The target is a PEP-utilising enzyme mobile domain-containing protein from an Acidimicrobiaceae bacterium.

Target sequence: MEQIGRGDPTYEFGTARGTWRRLEGPGDVLDLMDRGAEGIVAVIRDAGATFLSPIFDELAGVVCTGGTIRSHIGIVSREFRVPGVIAADLSSEPPDGTLVELDGATGTVTRIEP

Starting nanobody, numbered sequentially along the chain: QVQLQESGGGLVQAGGSLRLSCAASGTTFSINTFGWYRQAPGKEREFVATISRFGYPLYADSVKGRFTISRDNAKNTVYLQMNSLKPEDTAVYYCAVRLRGPPGKKYWGQGTQVTVSS

Here is the predicted structure of the unmutated complex.
Amino acid sequence: MEQIGRGDPTYEFGTARGTWRRLEGPGDVLDLMDRGAEGIVAVIRDAGATFLSPIFDELAGVVCTGGTIRSHIGIVSREFRVPGVIAADLSSEPPDGTLVELDGATGTVTRIEP
Amino acid sequence: QVQLQESGGGLVQAGGSLRLSCAASGTTFSINTFGWYRQAPGKEREFVATISRFGYPLYADSVKGRFTISRDNAKNTVYLQMNSLKPEDTAVYYCAVRLRGPPGKKYWGQGTQVTVSS
Repeated sequence: MEQIGRGDPTYEFGTARGTWRRLEGPGDVLDLMDRGAEGIVAVIRDAGATFLSPIFDELAGVVCTGGTIRSHIGIVSREFRVPGVIAADLSSEPPDGTLVELDGATGTVTRIEP
Repeated sequence: QVQLQESGGGLVQAGGSLRLSCAASGTTFSINTFGWYRQAPGKEREFVATISRFGYPLYADSVKGRFTISRDNAKNTVYLQMNSLKPEDTAVYYCAVRLRGPPGKKYWGQGTQVTVSS
């Protein structure tokens, strides 16, 4: 297991696992709107982003490299009980599809090896 | 059986407005995300707007500020209010729903024609 980043947990969610998926805007979520987002850890830059709205409550988690826990993503994470790590400082970024774990106590993001 | 029935299409002059409706049956309306898509002749179907089960909308850039998606859970109906219509908005408009839970399957309505004359 390899730690790839750390940020502020949006609430105390214990741990959450999902597959890493980098999303930059509405175009990137079209596929997820069709297939669903269960098991996905969405990774975004903009803590004010609203483009996740169609699939947000299906996500296994969200990692955001900007903002604070008071930002839009932090608010909706707590409202819908979707595990979140915000203001994340990523030391590395794995390819999409990589299994990761979010820790709601420490705010760590860890790559999980099979 | 999930069924979606669109209505409210028609012919309108540029600058005009139309309100599309999508009546849904055969599923629990309140837990599902609904969307509007459109397909112009000779083009691929494109995303227009979506609304989450909690009422959070998302719009394509080309319609932002002009179109409003809404839902009425009591009537099992999704709406698309289209204002300031342009000839470029001419298309068949489709309502769609993706059911929550595995397997998440997407269903489409039959479509309603919107024609915006210059």

Every structure and binding outcome here comes from computation, and none has been measured experimentally.

## Design 1: S52H/L58P

S52H/L58P, in CDR2, is expected to hurt relative to the starting nanobody. Neither sequence can be placed reliably on the target, so contacts cannot explain the difference. The start remains the incumbent.

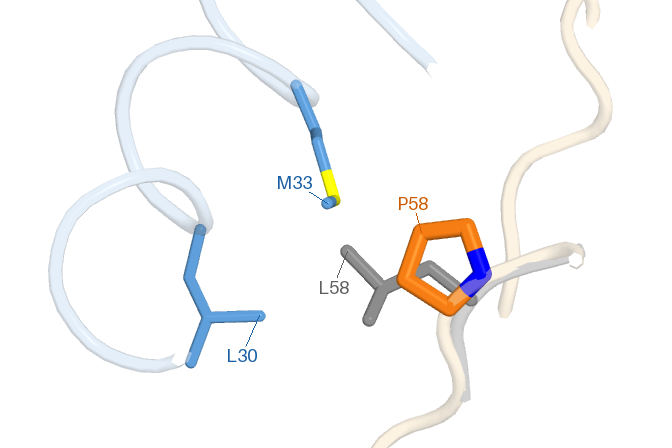
L58P near target Leu30 and Met33, with the old binder overlaid on the new pose: old side chain gray, new orange, target residues blue. Only one of the repeated predictions is pictured each time, with dashes for its possible hydrogen bonds; the description keeps to bonds found in a majority of the models.

## Design 2: P57L/R100N

With P57L in CDR2 and R100N in CDR3, the nanobody is predicted to bind worse. It gives up a rigid proline and a positive charge, but the pose remains too uncertain to blame either loss.

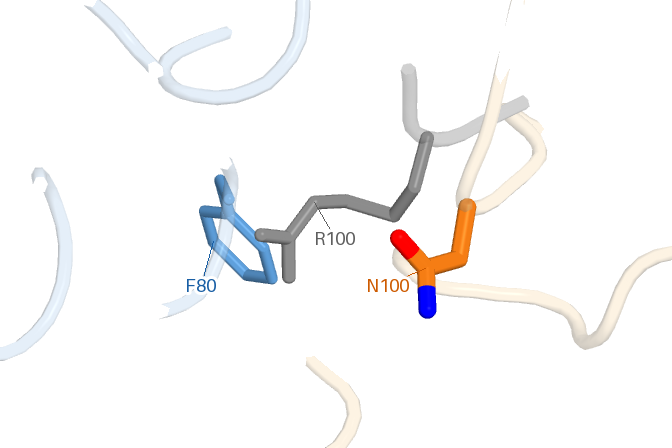
R100N near target Phe80, with the old binder overlaid on the new pose.

## Design 3: Y56E/L58R

Y56E/L58R is expected to make a weaker binder. Two largely hydrophobic CDR2 side chains become charged, again with no dependable pose to interpret. The starting sequence stays.

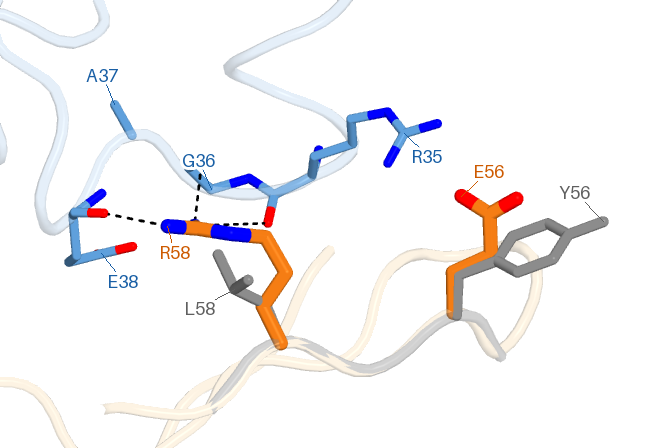
Y56E/L58R near target Arg35, Gly36, Ala37 and Glu38, with the old binder overlaid on the new pose.

## Design 4: T33L/G104N

T33L/G104N is expected to help, and becomes the incumbent. A defined pose now emerges. In CDR1, Leu33 rests against target Met33 and Pro54, a natural hydrophobic match. In CDR3, Asn104 supplies a side chain where glycine had none, lying against target Arg35 and hydrogen-bonding to Glu38. Either replacement could be responsible.

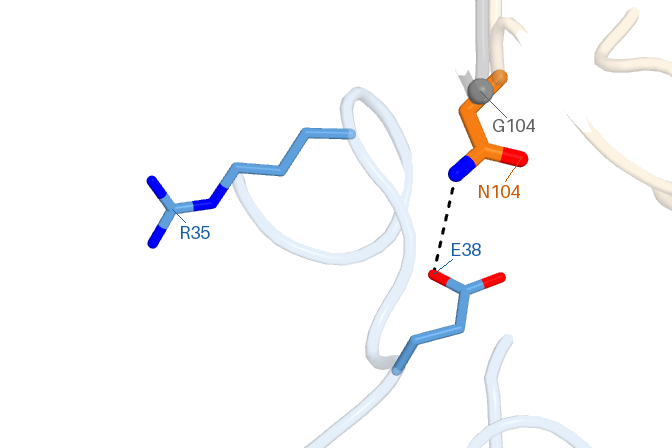
G104N with target Arg35 and Glu38.

## Design 5: I31Q/S52N

Adding I31Q/S52N gives a design predicted to bind far better, and both replacements are carried forward. CDR1 position 31 has no persistent target contact before or after. Binder Ser52 only grazed target Ser53 and Pro54, whereas the longer Asn52 sits against Ser53 and hydrogen-bonds to its backbone. That bond is a plausible cause, though it is not isolated.

The interface also shifts. Binder Arg100 gains a hydrogen bond to the backbone of target Asp57, and Pro102 meets target Glu38. Binder Asn32, Leu33 and Thr50 lose contacts with target Glu58, Met33 and Pro54, respectively.

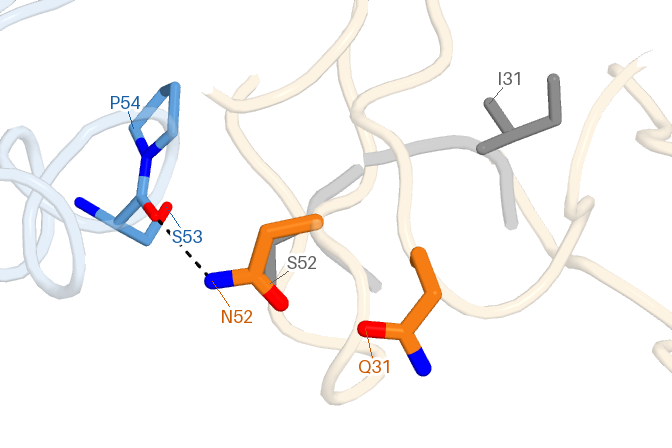
I31Q/S52N with target Ser53 and Pro54.

## Design 6: L33T/F54L

L33T/F54L is expected to be a weaker binder than the incumbent, design 5. Thr33 keeps leucine's contact with target Pro54. In CDR2, Phe54 lay against target Asp57 and Phe80, while Leu54 lies against Glu79 and Phe80. Binder Thr50, Arg53 and Tyr56 even gain contacts, with target Pro54, Phe80 and His72 respectively, so the contacts offer no clear reason for the decline.

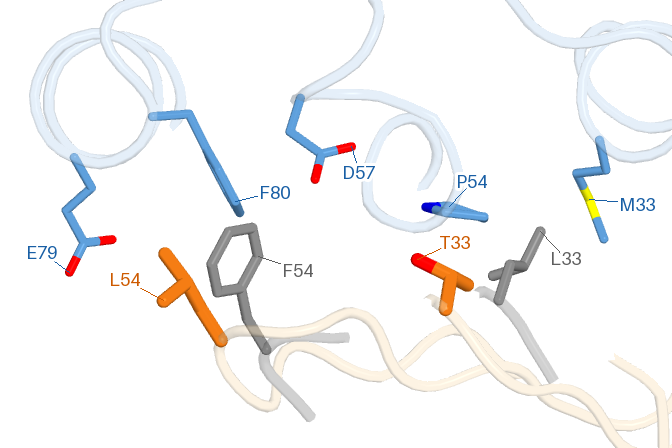
L33T/F54L with target Met33, Pro54, Asp57, Glu79 and Phe80.

## Design 7: L33Y/P102E

The pair L33Y/P102E is predicted to bind far worse. Tyr33 leaves target Pro54 for Asp57 and Glu58, hydrogen-bonding to Asp57. In CDR3, Glu102 loses proline's contact with target Glu38, whose charge it shares. Binder Leu58 also comes away from target Phe51, and Arg98 no longer rests on target Asp34. Despite some new hydrogen bonds, the bulky ring or the altered loop may unsettle the fit.

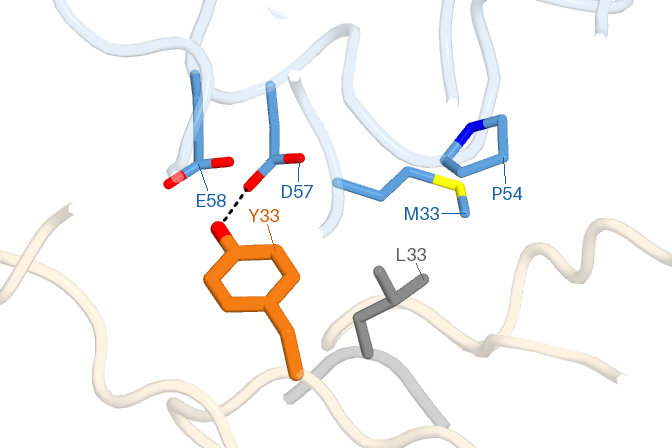
L33Y with target Met33, Pro54, Asp57 and Glu58.

## Design 8: L58H/P102R

L58H/P102R is expected to hurt badly. His58 touches the same target residues as leucine, Pro26, Phe51 and Pro54, but brings a polar ring to a hydrophobic patch. Arg102 loses the contact with target Glu38, and binder Asn104 loses its hydrogen bond there. Since neither charge keeps position 102 on the target, proline may matter for loop shape.

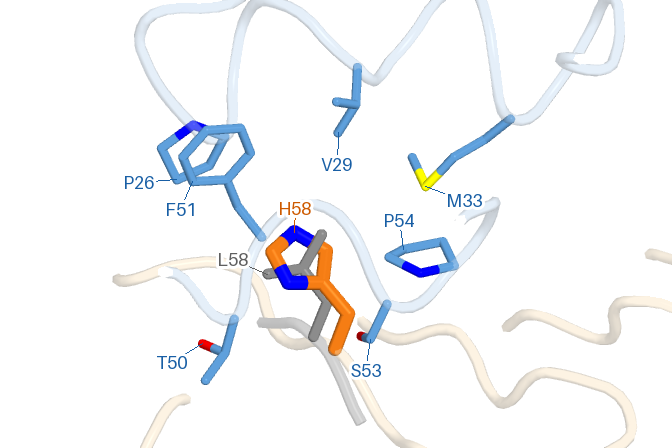
L58H with target Pro26, Val29, Met33, Thr50, Phe51, Ser53 and Pro54.

## Design 9: N52S/N104S

Shortening two asparagines with N52S/N104S is expected to give a weaker binder. Ser52 merely brushes target Ser53, without the backbone hydrogen bond. Ser104 stays against target Arg35 and bonds to its backbone, but lets go of Gly36 and Glu38. Binder Arg100 gains a salt bridge to target Glu38, yet the result suggests that asparagine's reach is useful at one or both positions.

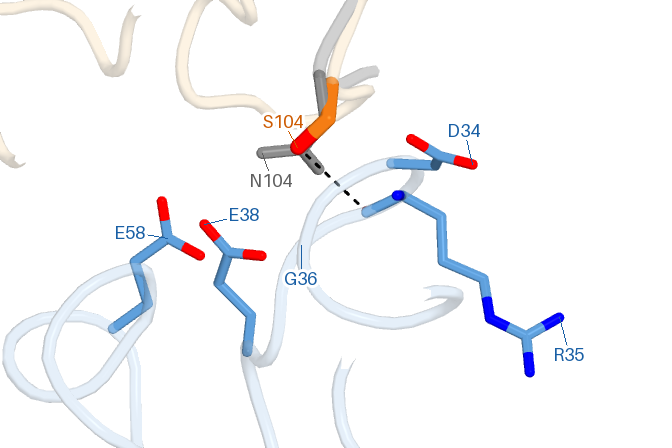
N104S with target Asp34, Arg35, Gly36, Glu38 and Glu58.

## Design 10: T50W/R98Y

With T50W/R98Y, the nanobody is predicted to bind much worse, and its pose becomes uncertain. In the incumbent, CDR2 Thr50 touches target Met33. CDR3 Arg98 hydrogen-bonds to that methionine's backbone, lies against target Asp34 and forms a salt bridge with Glu58. Tyrosine cannot supply that charge, and tryptophan may crowd the space threonine occupied.

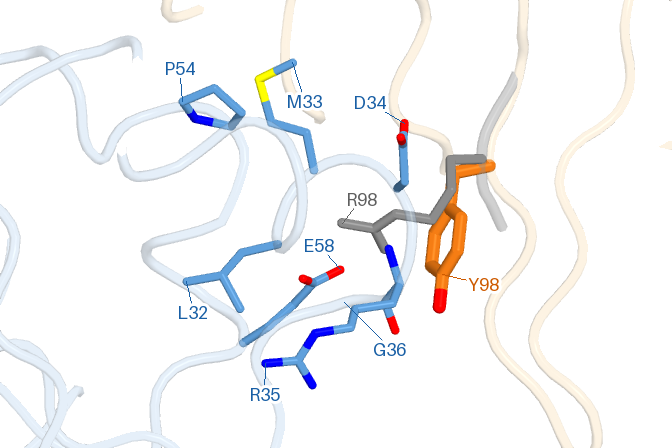
R98Y overlaid on the earlier design's pose, with target Leu32 through Gly36, Pro54 and Glu58.

## Design 11: T50Y/Y56H

T50Y/Y56H, both in CDR2, is expected to be a much weaker binder. Tyr50 keeps the contact with target Met33 and adds a hydrogen bond to Asp34. However, Tyr56 had covered target Val76 and Phe80, and His56 only skims Ser53 and Pro54. Uncovering that hydrophobic helical surface is a likely cost, though bulk at position 50 may contribute.

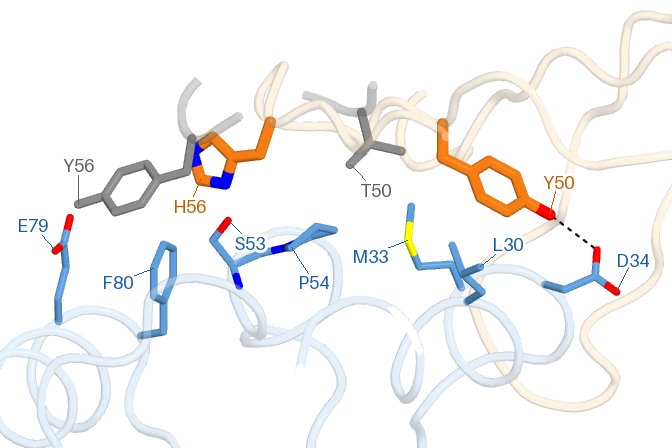
T50Y/Y56H with target Leu30, Met33, Asp34, Ser53, Pro54, Glu79 and Phe80.

## Design 12: L33G/N52R

L33G/N52R is expected to hurt severely, and leaves no reliable pose. Glycine removes the side chain that met target Pro54, while arginine is probably too long to reproduce asparagine's close bond to the backbone of target Ser53. Design 5 remains the incumbent.

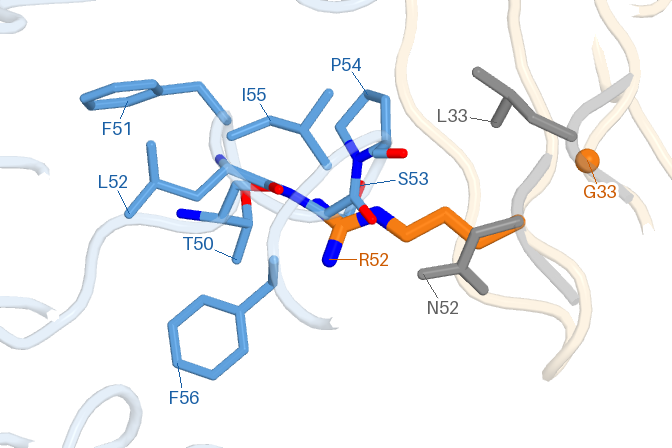
L33G/N52R overlaid on the earlier design's pose, with target Thr50 through Phe56.

## Design 13: P102Y/N104R

The CDR3 pair P102Y/N104R is predicted to bind far worse. Arg104 looks well matched, staying against target Arg35 and Gly36, bonding to the Arg35 backbone and forming salt bridges with Glu38 and Glu58. But Tyr102 loses proline's contact with target Glu38, and binder Arg100 loses its backbone bond to target Asp57. All three replacements of Pro102 accompany large predicted losses, although each comes with a second change.

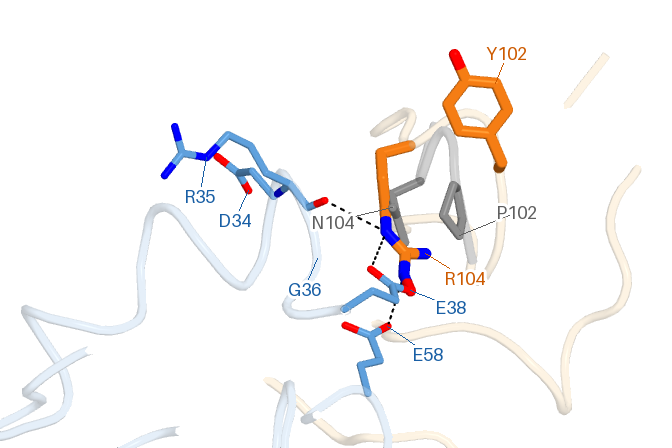
P102Y/N104R with target Asp34, Arg35, Gly36, Glu38 and Glu58.

## Design 14: L33G/T50I/R53K/F54R

L33G/T50I/R53K/F54R is expected to make a far weaker binder, with no trustworthy placement. The original side chains all touch the target: Leu33 at Pro54, Thr50 at Met33, Arg53 through a salt bridge to Asp57, and Phe54 at Asp57 and Phe80. Lysine preserves the charge, but Gly33 and Arg54 give up hydrophobic surface. The four effects cannot be separated.

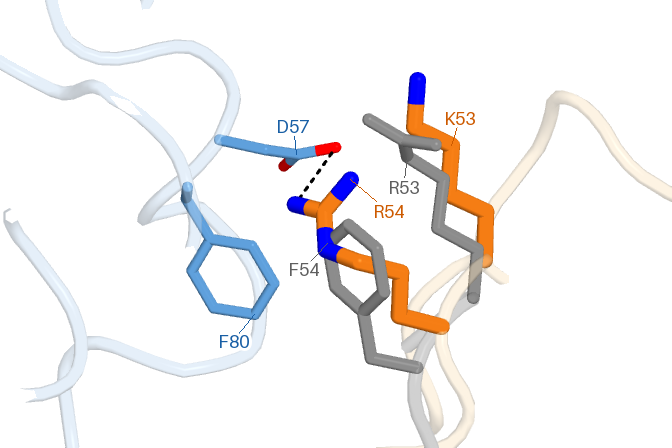
R53K/F54R with target Asp57 and Phe80.

## Design 15: T28I/L33T/T50S/F54L

T28I/L33T/T50S/F54L is expected to be a stronger binder, and replaces design 5 as the incumbent. CDR1 position 28 has no lasting target contact either way. Thr33 still meets target Pro54, and Leu54 trades target Asp57 for Glu79 while keeping Phe80. Ser50 only lightly touches target Met33, which threonine rested against, and Pro54. Binder Arg53 gains target Phe80 and Tyr56 gains His72 and Glu79, while Pro102's contact and Asn104's hydrogen bond with target Glu38 disappear.

L33T/F54L alone was predicted to hurt, so T28I, T50S or both make the difference in this background. A smaller residue at 50 may let CDR2 settle more comfortably, but that is an inference.

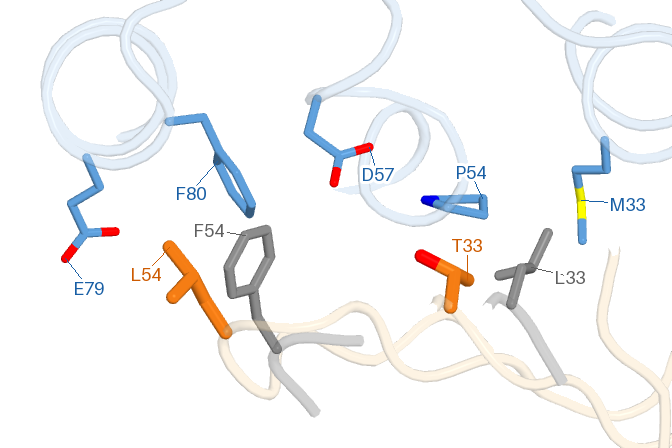
L33T/F54L with target Met33, Pro54, Asp57, Glu79 and Phe80.

## Design 16: L54Q/R98Y

Against the new incumbent, L54Q/R98Y is predicted to bind much worse. Gln54 keeps target Phe80 and hydrogen-bonds to Asp57, but leaves Glu79. Tyr98 rests on target Met33, giving up arginine's backbone bond there, its Asp34 contact and its Glu58 salt bridge. Binder Arg100 takes over both polar interactions, while Thr33, Phe47 and Arg53 lose nonpolar contacts with the target. Both designs containing R98Y fare badly, which points to Arg98 without isolating it.

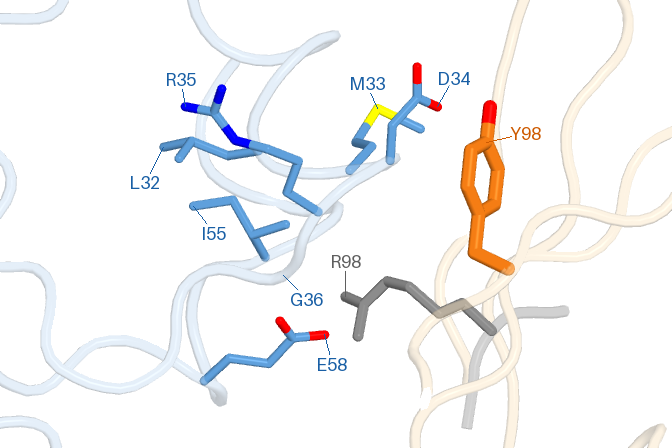
R98Y with target Leu32 through Gly36, Ile55 and Glu58.

## What the target wants

Design 15 is the overall best, predicted to bind far better than the start and with a confidently modelled interface. It carries T28I/I31Q/T50S/S52N/F54L/G104N, with position 33 back at threonine.

Final sequence: QVQLQESGGGLVQAGGSLRLSCAASGTIFSQNTFGWYRQAPGKEREFVASINRLGYPLYADSVKGRFTISRDNAKNTVYLQMNSLKPEDTAVYYCAVRLRGPPNKKYWGQGTQVTVSS

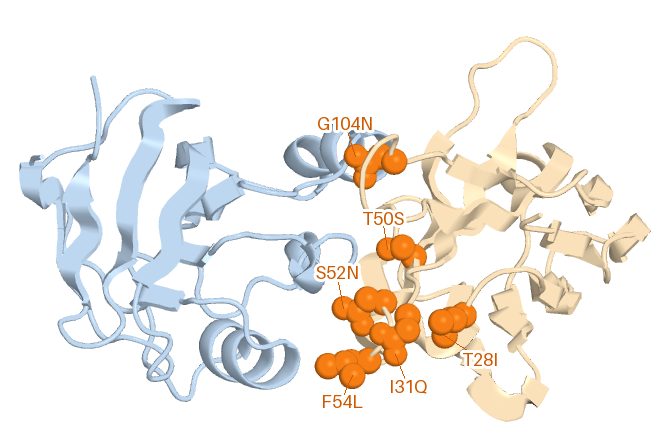
The whole final complex, with the target pale blue, the binder pale orange and side chains that differ from the start as orange spheres.

The predictions favor positive charges facing the target's acidic helical residues: binder Arg98 at Glu58, Arg53 and Arg100 at Asp57, and Lys106 at Asp34. They favor hydrophobic cover beside these. Binder Tyr56 spans target His72, Val76, Glu79 and Phe80, with Leu54 alongside. Leu58 meets target Phe51 and Pro54, and framework Phe47 meets target Leu30 and Met33.

Compact amides suit positions 52 and 104, where asparagines bond to the backbones of target Ser53 and Arg35. The backbones of binder Pro57 and Gly101 add bonds to target Ser53 and Glu38. Threonine or leucine fits at binder position 33, and serine or threonine at 50.

The predictions argue against aromatic bulk at binder positions 33 and 50, glycine at 33, more polar side chains at 54, 56 and 58, and replacing Arg98 or Pro102. Each caution rests on combined replacements. Extra hydrogen bonds or salt bridges repeatedly fail to rescue designs that disturb the existing fit.